Designing a minibinder against a TetR-type protein

The target is an HTH tetR-type domain-containing protein from Mycobacteriaceae.

Target sequence: MLIDAAIELCDRQGFEQTTVDQIAALADVSPRTFSRYFATKDAVVLAFIDEVVELVADELAGQPPDTSDLEAVYRAHVQAFAKTKTAPPSRLTADRLLASARILTSSTTLMHAAAEFRQDAVNAVLAKRMGVVGDDPRLKLTAAVWGSIIMTALAQLGSSIDWDTMTVDEIIAAVDTTYAEFLVVTAGVRQPA

Starting binder sequence: MSAIERSARRVVERDDRGARFFLFFFLLDLLLWVAGDDEREEVRALLHLFVRLIEENERRKRR

Here is the predicted structure of the unmutated complex.
């Protein structure tokens, strides 16, 4: 498959050193066939971003309606990452996710391209779940709290892990640990009468 | 914005691959969850700024 060939070559020889012709040859297709599926080699490496967004959005949409919105967001992320561990090769696998992320952060060209990412599927699912519009203060607050949790989890992970050998289980464990700490920190917060 | 920008500069100056990974994916996740077109463009600008700071740091290291 084109994506697998691109990731293998980029992981082996570097993104800048990998050409469309090399990717096409490894995948046993012509460069013209490559162009039918992807505009650039950038797009091949960045495909995992859309796949992650779709996977998280699908998990969030499936959360029970009586689960709090923040817990639903948390569970959606953990379950999305967990599904990559058993994904078939036609889907986003843990190995491809991690290799793609490493390749992305090795190239400022790819990082600029990723910054132009435009997808609102997760925000739309959360808004629908909450019964609000996209600029509602409760939606914004829920997203901000989740952002703080994920920021804390990733910072904790970054101080103690080898990013070249990182596993999805380590990401999940950091998120689980941080969410548990959030519950401890907020346990004493009193609700208004 | 100024506080997040200062944090990005500190991360880049540390030249820590893990910290770069962490901050970039935090900002990318933030981009996914931010409600409002203006707010999204602010986060996107911050992402590009972070990447430009990395580029500047990489050029200095080569000298």

All the structures and binding effects we discuss are computed, not measured.

Our first trial takes the starting binder as the template and changes leucine 32 to phenylalanine. Leu32, in the binder's second helix, rests against the target's Val53 and Phe117. The predicted hold on the target is neither tighter nor looser. The ring also reaches target Ile49 and Gln119, while binder Phe21 loses target Met166, so gains and losses may cancel. We keep the leucine.

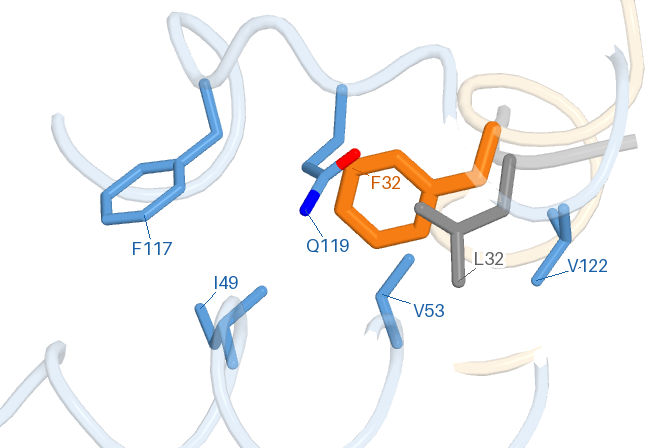
Leucine 32 (gray) to phenylalanine (orange), with target Ile49, Val53, Phe117 and Gln119 in blue. Only one of the repeated predictions is pictured each time, with dashes for its possible hydrogen bonds; the text follows the consensus of the predictions, so the two can differ.

Next come two changes in that helix, arginine 17 to leucine and phenylalanine 24 to lysine. Arg17 forms a salt bridge with target Asp164, and Phe24 lies against target Leu104, Met111 and Ala114. The prediction is a far worse binder, with no reliable placement on the target. Burying a charge in a greasy patch is a plausible cause, though we cannot separate the two changes. Neither is kept.

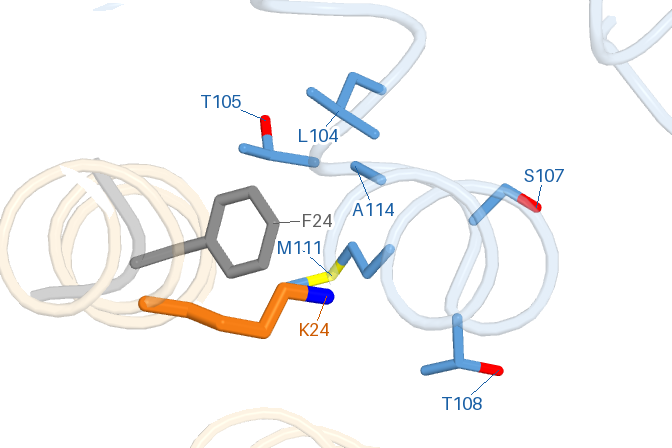
Phenylalanine 24 to lysine, overlaid on the template's pose beside target Leu104, Met111 and Ala114.

In the third helix, we try arginine 44 to glutamate. Arg44 hydrogen-bonds to the target's backbone at Ala115 and Phe117, touches its Glu116 and sits near its Arg118. This variant's modelled binding falls far short of the template's. No dependable pose emerges, perhaps because glutamate cannot donate those hydrogen bonds and would repel Glu116. The arginine stays.

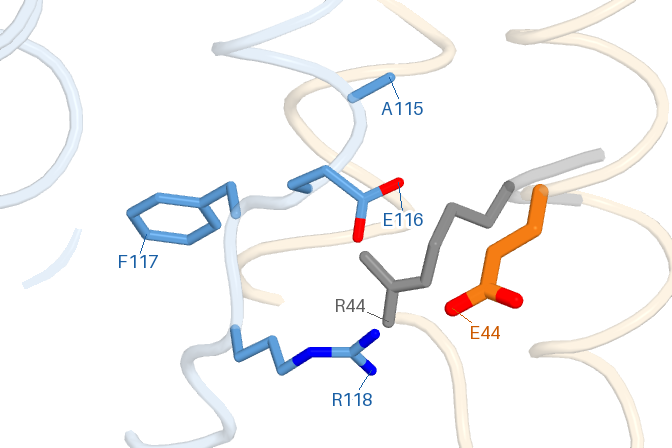
Arginine 44 to glutamate, overlaid on the template's pose beside target Ala115, Glu116, Phe117 and Arg118.

Now take phenylalanine 25 to asparagine, in the second helix. The ring sits among target Phe48, Ala101, Leu104 and Thr105. Computed binding strength seems far lower than the template's, and the binder's position becomes uncertain. A small polar amide probably cannot fill this largely nonpolar space, so we retain Phe25.

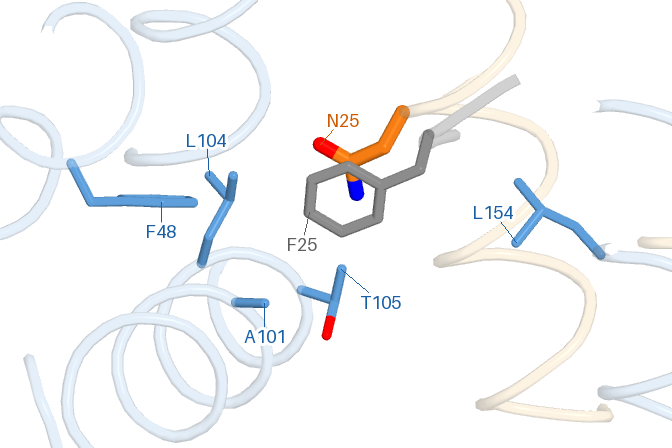
Phenylalanine 25 to asparagine, overlaid on the template's pose among target Phe48, Ala101, Leu104 and Thr105.

One turn away, we change phenylalanine 21 to leucine. Phe21 touches target Ala101, Thr105, Trp163 and Met166. Predicted affinity probably stays level with the template's. Leucine reaches only Thr105 and Trp163, which suggests that a smaller hydrophobic group is enough here. The template stands.

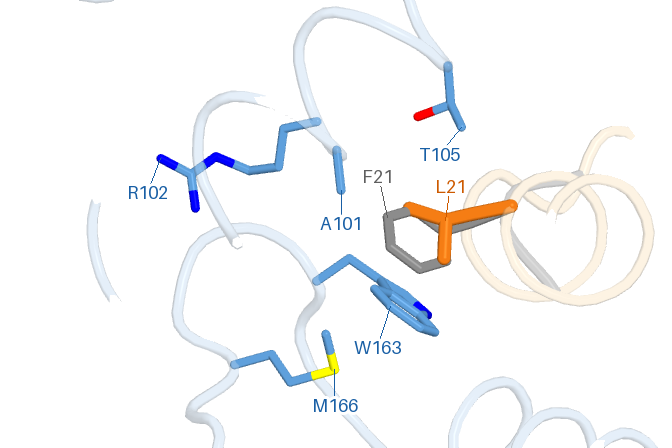
Phenylalanine 21 to leucine, with target Ala101, Thr105, Trp163 and Met166.

The next trial changes glutamate 55 to lysine in the third helix, where Glu55 hydrogen-bonds to target Thr108 and His112. Expected affinity is sharply reduced, and the complex has no trustworthy arrangement. Lysine reverses the charge and cannot accept hydrogen bonds, which likely undoes that pairing. We stay with glutamate.

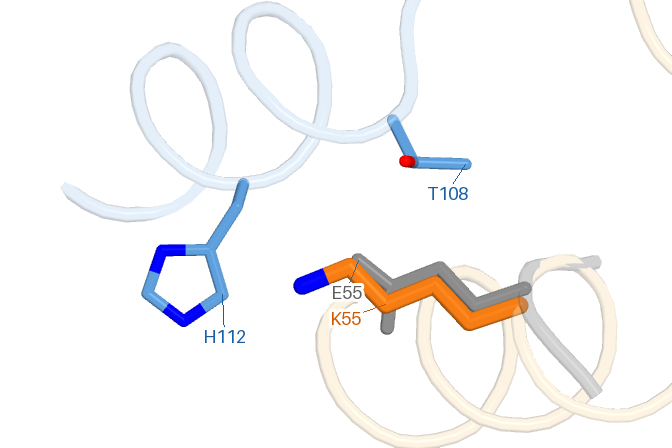
Glutamate 55 to lysine, with target Thr108 and His112.

In the same helix, consider leucine 47 to methionine. Leu47 leans on target Ala115. The modelled hold on the target is tighter. Methionine touches that same alanine, so the contacts do not explain the gain, although its flexible, unbranched chain may settle more comfortably. This variant becomes the template.

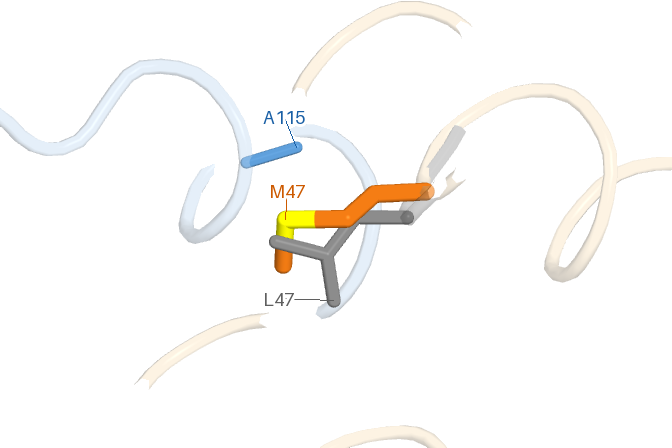
Leucine 47 to methionine, with target Ala115.

From there we change methionine 47 to valine, at the same contact with target Ala115. The result is a far worse predicted binder. Valine touches target Met111 and His112 as well as Ala115, but the pose shifts: binder Phe24 loses target Ala114, and binder Arg44 loses its hydrogen bond to the backbone of target Phe117. A short, branched side chain may fit only by disturbing the surrounding interface. Met47 remains.

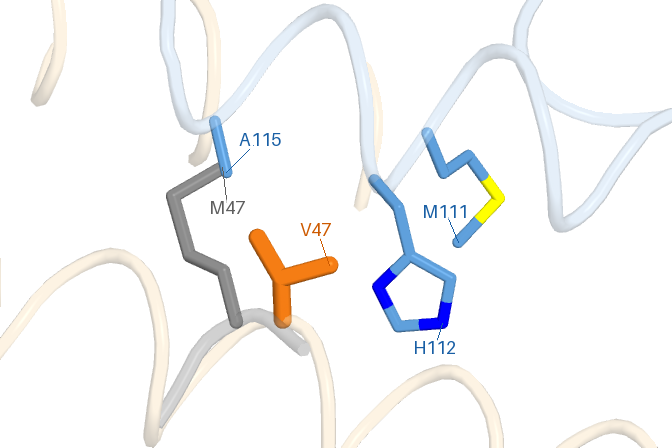
Methionine 47 to valine, with target Met111, His112 and Ala115.

A turn further along, we try valine 51 to isoleucine. Val51 nestles against target Thr108, Met111 and His112. Computed binding parallels the template's. Isoleucine keeps the same partners, so there appears to be room for it but little benefit. Elsewhere, binder Asp29 gains a hydrogen bond to target Trp146, binder Trp33 trades target Ala143 for Leu60, and binder Arg44 loses a salt bridge with target Glu116. We keep the valine.

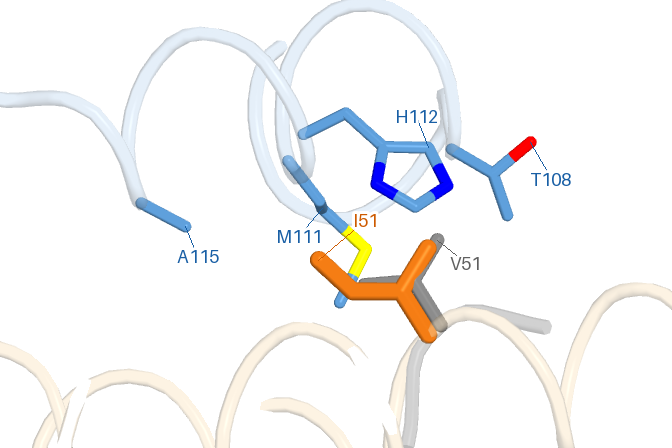
Valine 51 to isoleucine, with target Thr108, Met111 and His112.

In the loop between the second and third helices, we change alanine 35 to leucine. In the template, Ala35 lies against the target's loop residues Gly134 and Asp135. Predicted binding strength seems far lower, and no convincing pose is found. There may be too little room for leucine where these loops meet, so alanine stays.

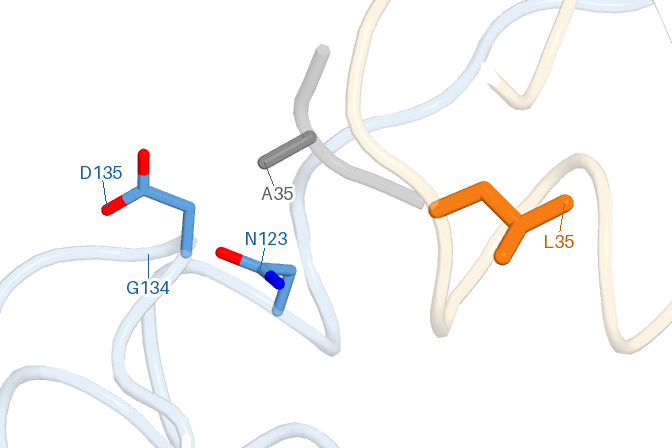
Alanine 35 to leucine, overlaid on the template's pose near target Asn123, Gly134 and Asp135.

Back in the second helix comes leucine 31 to isoleucine. Leu31 rests on target Ala115. Modelled affinity probably sinks below the template's. Isoleucine only grazes target Ala115 and Phe117, perhaps because branching nearer the backbone leaves less bulk at the tip. We set this change aside.

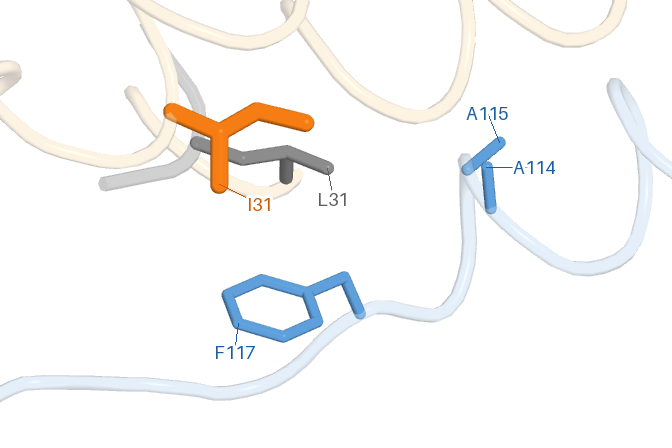
Leucine 31 to isoleucine, with target Ala114, Ala115 and Phe117.

Next door, we change leucine 32 to valine, where the leucine meets target Val53 and Phe117. Expected affinity is essentially unchanged. Valine keeps both partners, and together with the phenylalanine result this suggests a site that accepts hydrophobic groups of several sizes. The template stays as it is.

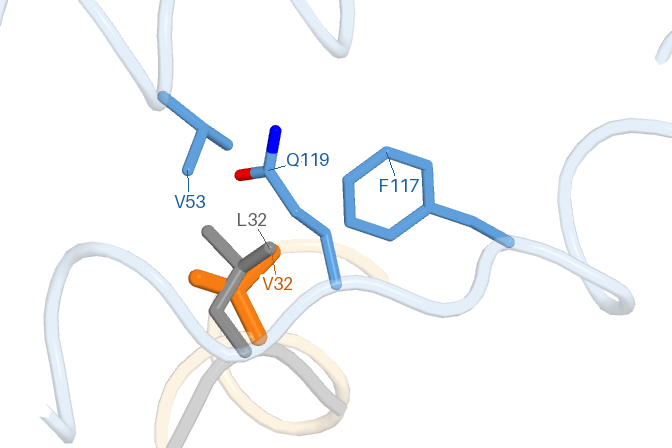
Leucine 32 to valine, with target Val53, Phe117 and Gln119.

Now we try glycine 18 to aspartate, early in the second helix, where glycine just brushes target Trp163. The computed hold is neither tighter nor looser. Aspartate touches target Gly158 and hydrogen-bonds to Trp163, but binder Leu28 loses target Ile49, and binder Arg44 loses its bond to the backbone of target Phe117. Those losses may offset the gain, and we keep glycine.

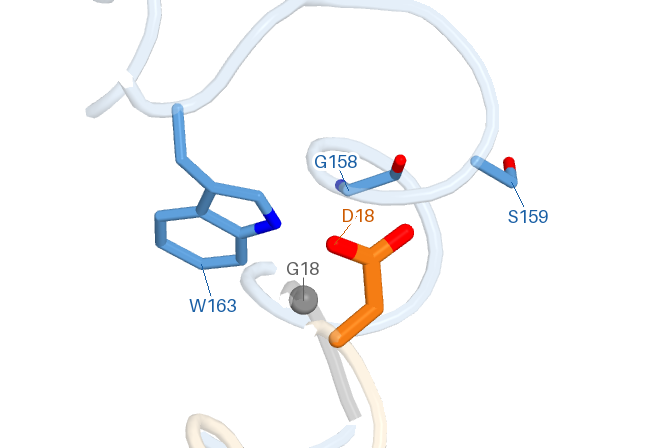
Glycine 18 to aspartate, with target Gly158, Ser159 and Trp163.

In the third helix, we change arginine 40 to tyrosine. Arg40 forms a salt bridge with target Asp120 and lies against the similarly charged target Arg118. The prediction is a better binder. Tyrosine still rests on Arg118 and hydrogen-bonds to the backbone of target Glu116. That bond and the relief of repulsion plausibly outweigh the missing salt bridge, even though binder Leu32 loses target Phe117 and binder Arg44 lets go of target Ala115. Tyr40 joins Met47 in the template.

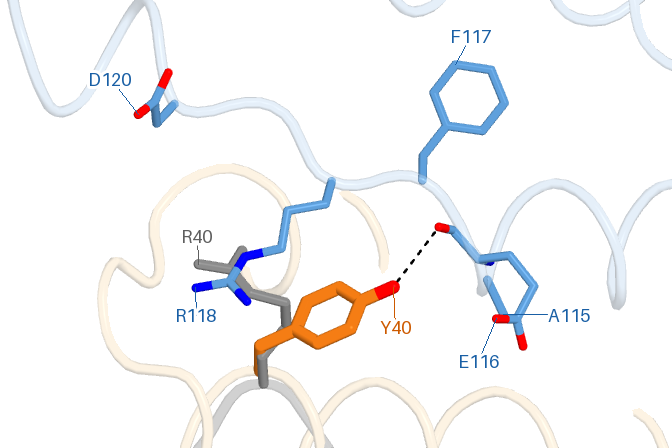
Arginine 40 to tyrosine, with target Glu116, Arg118 and Asp120.

We then pair arginine 17 to proline with leucine 32 to isoleucine, both in the second helix. In this template, Arg17 has no steady partner on the target, and Leu32 touches only target Val53. The variant's modelled binding outperforms the template's. Proline meets target Trp163, and isoleucine reaches both Val53 and target Phe117. Binder Phe22 also gains target Met166, and binder Phe24 gains target Thr105. Broader nonpolar contact probably helps, but we cannot credit either change alone. Both are kept.

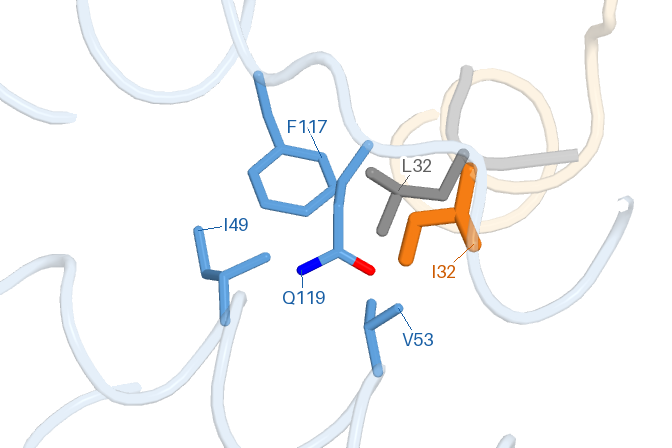
Leucine 32 to isoleucine, with target Ile49, Val53, Phe117 and Gln119.

That gives us the best design overall, which carries Pro17, Ile32, Tyr40 and Met47 and is predicted to bind far better than the start, in a confidently modelled complex.

Final binder sequence: MSAIERSARRVVERDDPGARFFLFFFLLDLLIWVAGDDEYEEVRALMHLFVRLIEENERRKRR

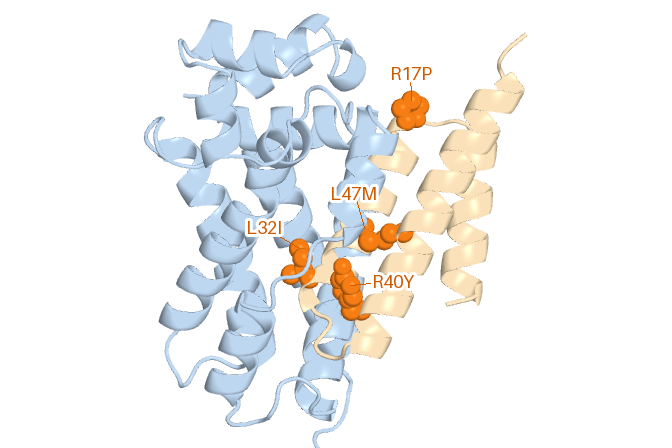
The whole final complex, with the target pale blue, the binder pale orange and the side chains that differ from the start as orange spheres.

So what does this target want? The predictions favor a broad hydrophobic face on the binder's second helix. Binder Phe21, Phe24 and Phe25 gather around target Ala101, Leu104 and Thr105, while binder Phe22, Phe26 and Trp33, untested here, extend that face. Position 31 prefers leucine to isoleucine, position 21 tolerates leucine, and position 32 accepts several nonpolar shapes, with isoleucine there favored in combination with proline at 17.

On the third helix, the predictions favor neutral tyrosine at 40 against target Arg118, arginine at 44 beside target Glu116, methionine at 47 over target Ala115, valine or isoleucine at 51, and glutamate at 55 for target Thr108 and His112. They argue against reversing the binder's charge at 44 or 55, putting valine at 47, adding bulk at 35, and placing a polar group at 25 or, less certainly, a charge at 24.